# Sequence changes in a minibinder against a GST C-terminal domain-containing protein

The target was a GST C-terminal domain-containing protein from a Gammaproteobacteria bacterium.

Target sequence: MTYLGDKYGLLTPMSGSRERARYDEWTSYILMELDAHTLYIIRRHHDLAHLYGSAPEALQAAREGFNKQIRWAETKLGDGEYAMGDGFSGVDILLTSCLDWAHAYDFELADNLNEYRATLHQRPAYKTAAALNFSVRAGA

Starting binder sequence: NLSSEFAGFYQLYGILLFIAAELRDNGVPIDVEKLRIDVDEIEKYDDEEDLMRFARDKFLRVVLQ

A model of the two together, with the target as the first chain:
Amino acid sequence: MTYLGDKYGLLTPMSGSRERARYDEWTSYILMELDAHTLYIIRRHHDLAHLYGSAPEALQAAREGFNKQIRWAETKLGDGEYAMGDGFSGVDILLTSCLDWAHAYDFELADNLNEYRATLHQRPAYKTAAALNFSVRAGA
Amino acid sequence: NLSSEFAGFYQLYGILLFIAAELRDNGVPIDVEKLRIDVDEIEKYDDEEDLMRFARDKFLRVVLQ
């Protein structure tokens, strides 16, 4: 993400700015706190239990961890349109992905997070990506 | 569709597609359709990490030329 944003001048703030520091804080939080410590565990032990073993206590802890960690996103987003404020960025791509997967695992998301998801789902690029990602045909 | 054996791949792939489509909509000359990965290609992989590496490599080739 960051290399492409720097290369094309899109989706990320300029290197070295205060905005870039906030962008990096969001990115680290999403990848480490929302995905690696929680949703990753759920994917491995809920969806792939036949490969990695069943771990009901770990799944419960991961769900509780997600419910705690998501409070930061609820607070930081507030009633804002985008994670970084008035402008769309690469954070919104990552956060929307995590929130969509949390919703698919039956997490109850706060109202502002659901409204945020709905706004991001209206972007033409999201619709293009979702259509391609959910294609089930073997190819033509 | 979240019951796939390769849920991690589909999460990564969705992110990559979203990035590419956003870059295209901002004027980068990217043919997002070239990022399509067919079921036949997915079925060649026994290891999700190998499939994810393939997806990332394909993304870079299409986005960077």

All structures and binding effects described here were computed and would need confirmation by experiment.

## Trial 1: Y13V

Binder Y13, in helix 1, lay against target N133. Y13V was flagged as probably looser in predicted binding than the starting design and was dropped. Valine hardly reached N133, and binder Q11 switched a hydrogen bond from target D35 to S97. The short, branched side chain probably covered this surface less well.

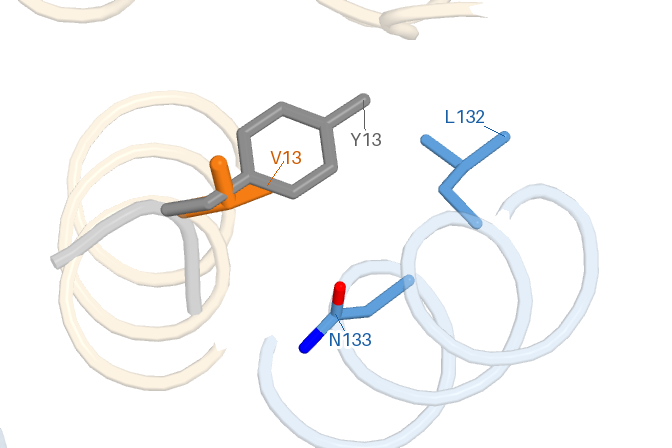
Y13V beside target L132 and N133, with the old side chain in gray, the new one in orange and target residues in blue. In every panel, a dashed line is a polar contact in that particular model; the description keeps to bonds found in a majority of the models.

## Trial 2: E22R

Binder E22, in helix 1, formed a salt bridge with target R123 and rested on F88 and A125. Against the best design so far, E22R was predicted to make a far poorer binder and was discarded. Arginine touched target L11 and F88 but brought its positive charge close to R123, while binder D25 lost its hydrogen bond to the target A125 backbone. Turning an attraction into a repulsion likely explained the large loss.

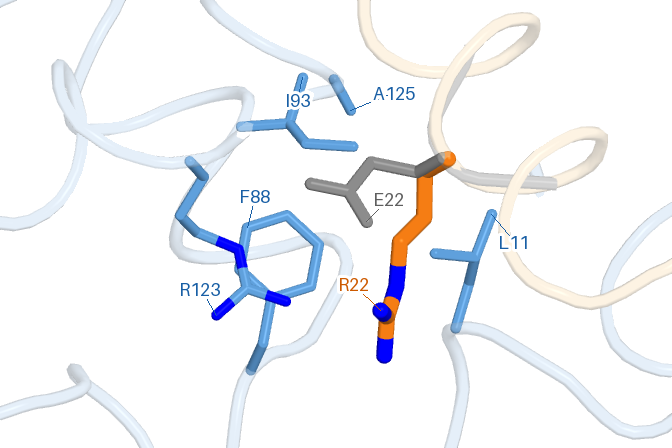
E22R with target L11, F88, R123 and A125.

## Trial 3: F18M

Binder F18, in helix 1, sat among target F88, I93, A125 and Y126. Modelled with the target, the F18M variant seemed about the same as a binder, and phenylalanine stayed. Methionine kept these contacts except A125, suggesting that a flexible nonpolar chain could adapt to this hydrophobic pocket.

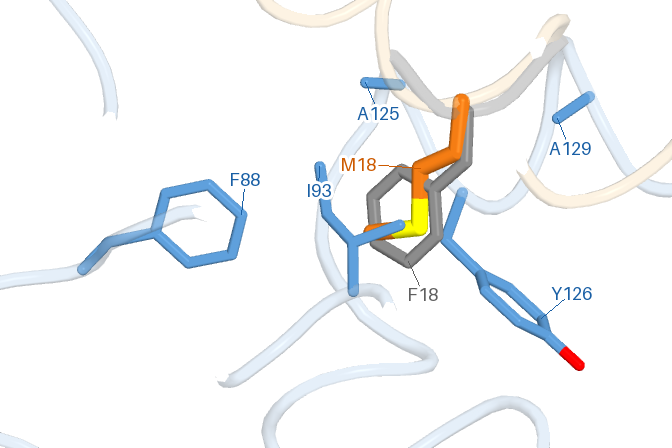
F18M among target F88, I93, A125 and Y126.

## Trial 4: F18Y

F18Y added a hydroxyl to the binder ring in that same pocket. It appeared to impair predicted binding and was not kept. Tyrosine touched the same target residues, so the contacts did not explain the loss. One possibility was the cost of burying a polar group in nonpolar surroundings.

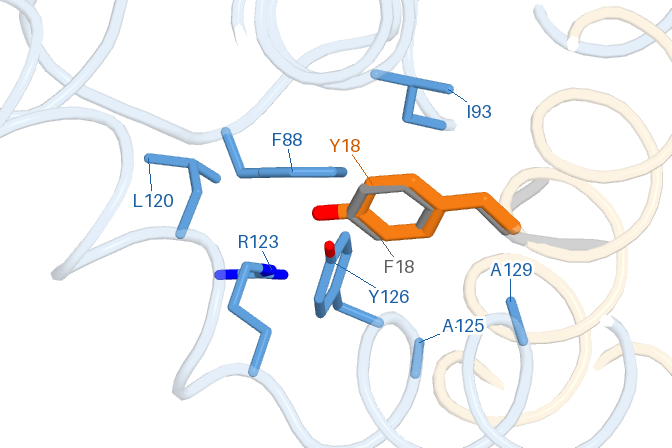
F18Y among target F88, I93, L120, A125 and Y126.

## Trial 5: F59Y/V63M

Binder F59 and V63, in helix 3, both touched target L4, and V63 made a backbone hydrogen bond to target Y8. The F59Y/V63M variant was predicted to associate about as readily as the best design so far and was set aside. Binder Y59 still met target L4, but M63 only grazed target Y8, and binder L64 lost contact with L4. This patch seemed to tolerate some loss of packing.

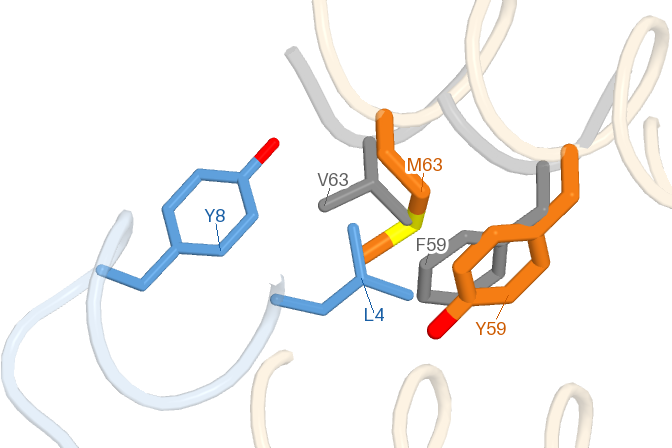
F59Y/V63M beside target L4 and Y8.

## Trial 6: L17I/D40S

Binder L17, in helix 1, contacted target A129, L132 and N133, whereas D40, in helix 2, had no stable target contact. L17I/D40S was computed to be probably indistinguishable from the best design so far and was not adopted. Isoleucine kept target A129 and L132 but lost N133, and binder F18 gained contact with A129. These small shifts may have offset one another.

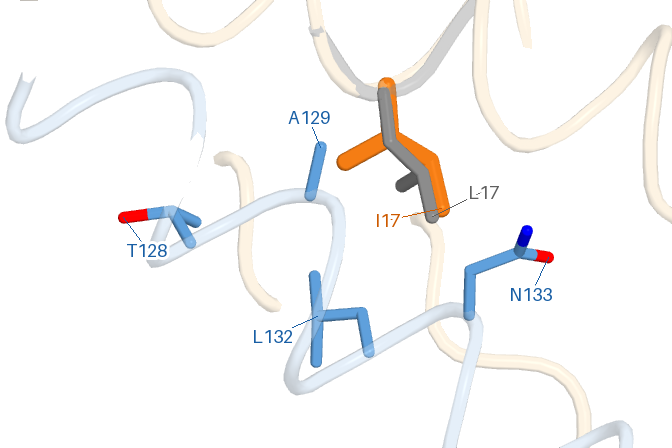
L17I with target A129, L132 and N133.

## Trial 7: Y10M/D38M

Binder Y10, in helix 1, made a backbone hydrogen bond to target N133, while binder loop residue D38 had no lasting target contact. Against the best design so far, Y10M/D38M was predicted to give a much poorer binder and was rejected. The variant could not be placed reliably on the target, so its contacts were unknown. Losing the aromatic ring or exposing a hydrophobic loop residue could have contributed, but the changes were not separated.

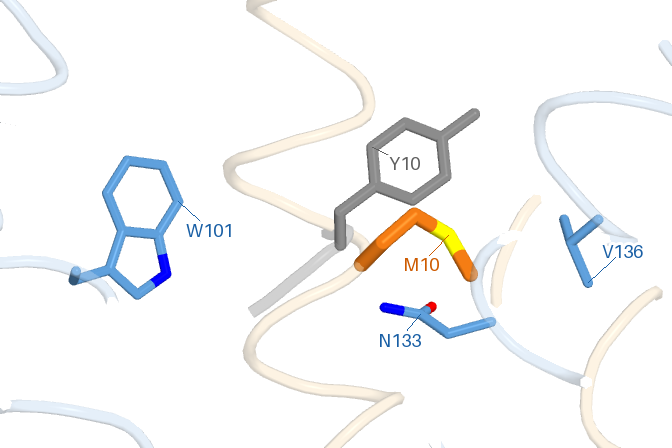
Y10M with target W101, N133 and V136.

## Trial 8: S3Q/Y10F

S3Q/Y10F lengthened binder S3, an N-terminal loop residue with no stable target contact, and removed the hydroxyl from binder Y10, which had the backbone hydrogen bond to target N133. Modelled in the complex, the variant was seemingly a stronger binder and became the best design so far.

Binder F10 kept the hydrogen bond and settled against target V136 and R137, and binder Q3 also met R137. Binder L2, E5 and R24 gained packing with target A140, L48 and T128, respectively. Broader coverage of the target's C-terminal end probably helped, although neither change could be credited alone.

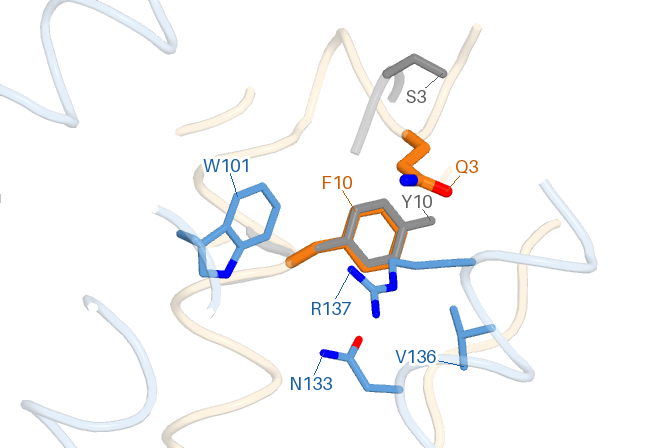
S3Q/Y10F with target W101, N133, V136 and R137.

## Trial 9: E22Q/D25E

In binder helix 1, E22 paired with target R123, and D25 hydrogen-bonded to the target A125 backbone. E22Q/D25E appeared to weaken modelled binding and was dropped. Glutamine replaced the salt bridge with a hydrogen bond, and the new glutamate only brushed target P124 and A125. Binder R24 and V32 also lost their contacts with target T128. Both the missing charge at position 22 and the extra length at position 25 were plausible causes.

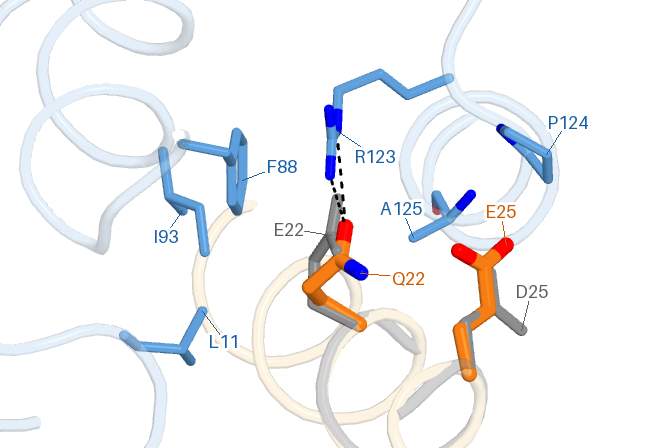
E22Q/D25E with target F88, R123, P124 and A125.

## Trial 10: S4K

Binder S4, in the N-terminal loop, rested against target D47. The S4K variant was expected to associate about as readily as the best design so far, and serine was retained. Lysine only skimmed target D47 and L48 and formed no salt bridge, which may explain why an opposite charge near D47 brought no benefit.

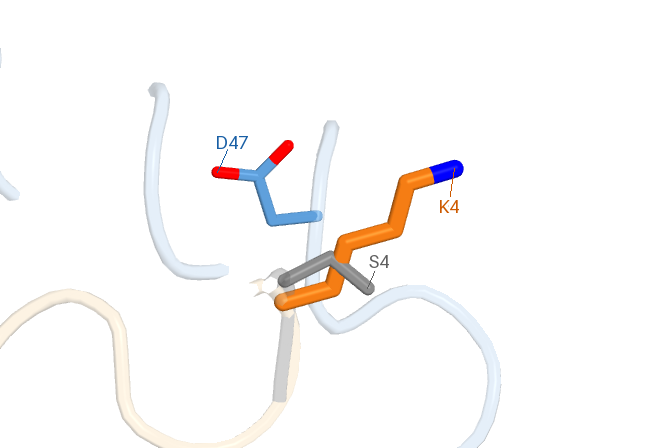
S4K beside target D47.

## Trial 11: E5A/E22Q

Binder loop residue E5 touched target L48, and binder E22 held the salt bridge to target R123. E5A/E22Q was flagged in the predictions as probably looser than the best design so far and was discarded. Alanine scarcely reached L48, glutamine again hydrogen-bonded to R123, and binder R24 and V32 lost packing against target T128. E22Q was not tested alone, but every variant lacking this acid fared worse, suggesting that the charge pair mattered.

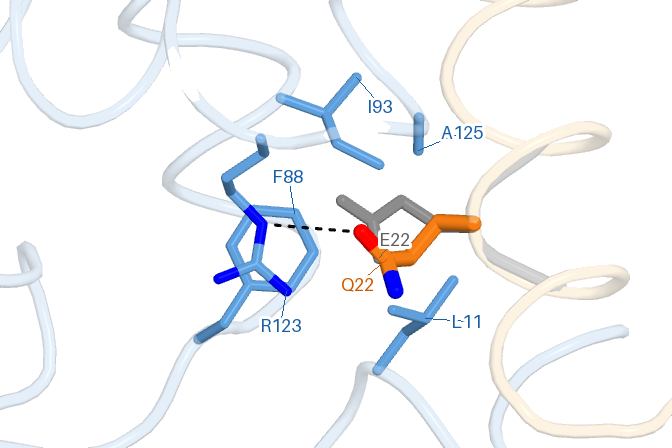
E22Q with target F88, R123 and A125.

## Trial 12: F18I

Binder F18 still occupied the pocket formed by target F88, I93, A125 and Y126. Against the best design so far, F18I was predicted to yield a poorer binder and was not kept. Isoleucine touched target I93, Y126 and A129 but lost F88 and A125. Binder Q11 lost its hydrogen bond to target D35, and packing on target T128 diminished. Since the tolerated methionine had retained F88, reach across the pocket probably mattered alongside nonpolar character.

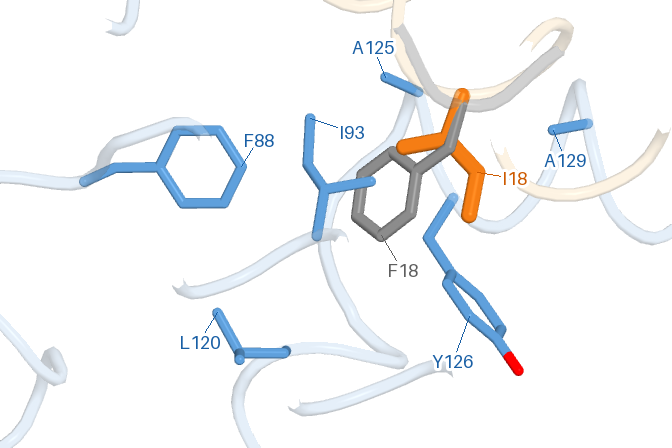
F18I among target F88, I93, A125, Y126 and A129.

## Trial 13: V39P

Binder V39, at the start of helix 2, lay against target G139 and A140. V39P appeared to improve predicted binding and was carried forward with S3Q/Y10F. Proline touched the same residues, so the contacts offered no explanation. Proline often suits the first turn of a helix and may have steadied the backbone there.

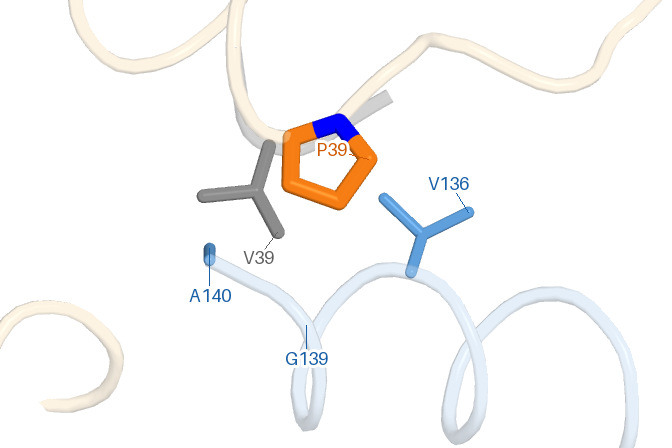
V39P beside target V136, G139 and A140.

## Trial 14: E5R/Q11K/E33G/I42V

Binder Q11, in helix 1, hydrogen-bonded to target D35 and R43 and lay against W101. In the binder's loops, E5 touched target L48 and H50, and E33 grazed target L132. Binder I42, in helix 2, brushed target V136 and A140. The E5R/Q11K/E33G/I42V variant was predicted to associate about as readily as the best design so far and was not adopted.

Binder K11 formed a salt bridge with target D35 and a hydrogen bond with S97 and still met W101, but it lay against the like-charged R43. Binder R5 and V42 made only marginal contact, and G33 made no stable contact. Binder P39 and E43 gained packing, while binder R36 lost its hydrogen bond to target S135. Gains and losses may have cancelled.

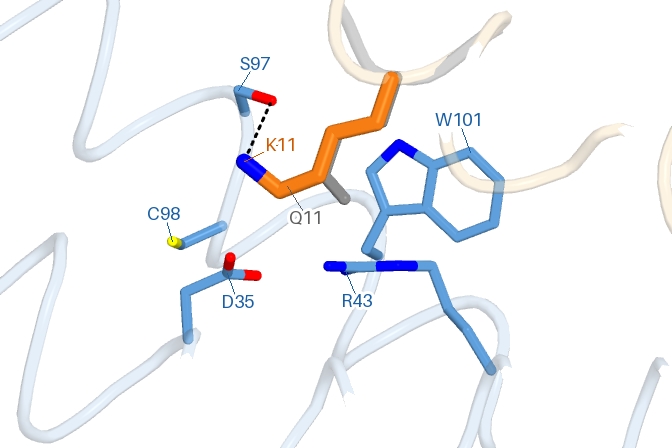
Q11K with target D35, R43, S97 and W101.

## Trial 15: Q11K/L64F

Binder Q11 bridged target D35 and R43, and binder L64, in the C-terminal loop, contacted target Y3, L4 and K7. Modelled with the target, Q11K/L64F was seemingly no different as a binder and was set aside. Lysine paired with D35 and kept target W101 but lacked the hydrogen bond to R43, perhaps an even trade. Phenylalanine reached no new partners, and binder V63 lost contact with target L4.

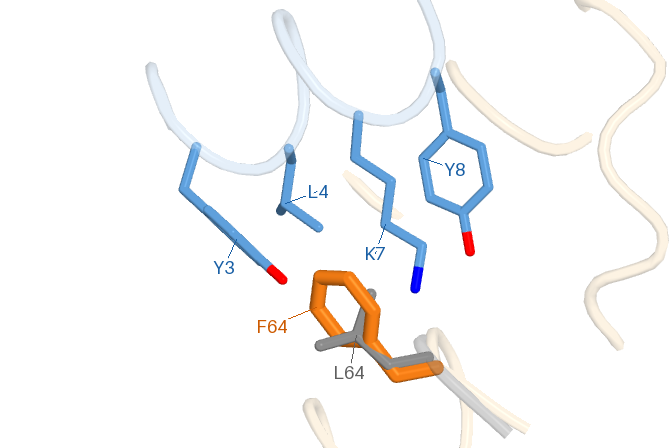
L64F beside target Y3, L4, K7 and Y8.

## Trial 16: L17V

Binder L17 spanned target A129, L132 and N133. L17V appeared to impair computed binding and was dropped. Valine lost N133, and binder R24 lost packing on target T128, although binder I42 gained contact with target V136. Isoleucine had also lost N133 without an evident penalty, so valine's smaller nonpolar surface was the likelier cause.

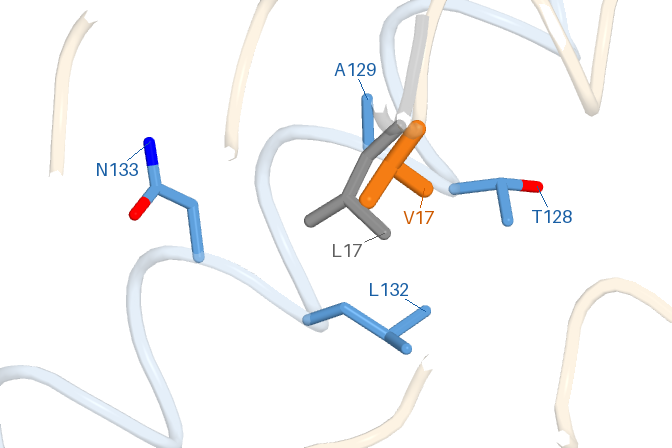
L17V with target T128, A129, L132 and N133.

## Trial 17: G8N

Binder G8, in helix 1, made only glancing contact with target R43. The G8N variant was expected to associate about as readily as the best design so far, which remained unchanged. Asparagine met target Y40 and hydrogen-bonded to R43. Binder Q11 and F18 gained packing with target R43 and T96, respectively, while binder E5 lost target L48. The new hydrogen bond may only have repaid the cost of removing water from the polar groups.

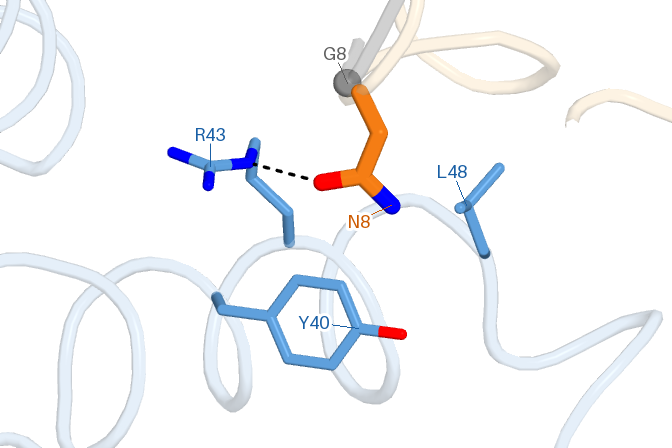
G8N beside target Y40, R43 and L48.

## Trial 18: A7P/G8N/D38T/I42V

Early in binder helix 1, A7 contacted target R43 and W101, and G8 grazed R43. Binder loop residue D38 had no stable target contact, and I42, in helix 2, brushed target V136 and A140. A7P/G8N/D38T/I42V was flagged as probably tighter in predicted binding than the best design so far and replaced it.

Proline kept alanine's contacts and added target D47 and L48, while asparagine again engaged target Y40 and R43. Binder T38 and V42 made little or no contact. Binder Q3 gained packing with target W101 and a hydrogen bond to R137, and binder F18 reached target T96, although binder E5 and P39 lost target L48 and A140, respectively. Because G8N alone had been neutral, proline's packing and rigidity were plausible contributors, but A7P was not isolated.

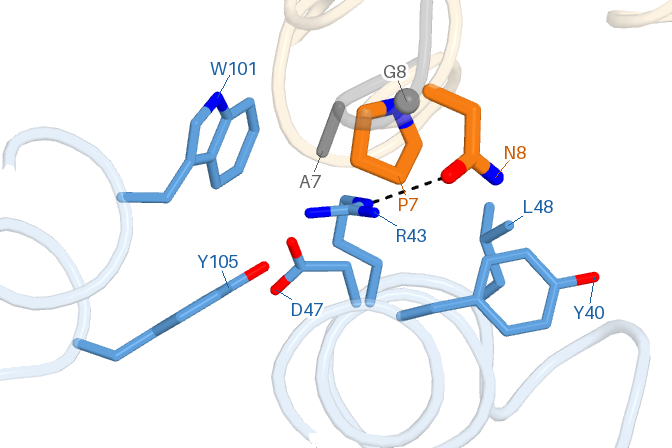
A7P/G8N with target Y40, R43, D47, L48 and W101.

## Final design: S3Q/A7P/G8N/Y10F/D38T/V39P/I42V

The best design overall combined the changes from trials 8, 13 and 18. It was predicted to bind far better than the starting design, and its interface was modelled with confidence.

Final binder sequence: NLQSEFPNFFQLYGILLFIAAELRDNGVPIDVEKLRITPDEVEKYDDEEDLMRFARDKFLRVVLQ

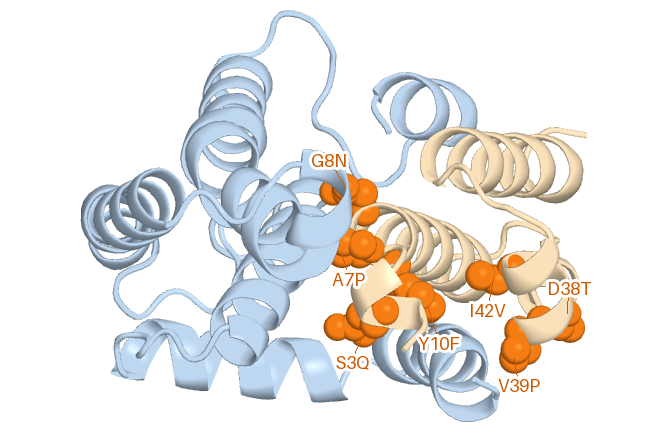
The final complex, with the target in pale blue, the binder in pale orange and side chains that differ from the start as orange spheres.

## What the predictions favored

Binder helix 1 carried most of the interface. The predictions favored an acid at position 22 to pair with target R123, and a long nonpolar side chain, phenylalanine or methionine, at position 18 to reach target F88 and I93. They preferred tyrosine to valine at position 13, and a leucine-sized residue at 17 against target A129 and L132. Position 11 accepted glutamine or lysine as a partner for target D35. The best design also kept binder D25 bonded to the target backbone.

Predicted gains came with binder F10 and Q3 together near target V136 and R137, with proline at the start of helix 2, and with the combination that included P7 and N8 near target R43. The changes tried at binder positions 4, 59, 63 and 64 made little difference.

The predictions disfavored a positive charge at binder position 22 most clearly, and probably a neutral amide there too. They also argued against the Y10M/D38M pair, tyrosine or isoleucine at position 18, and shortening position 13 or 17 to valine.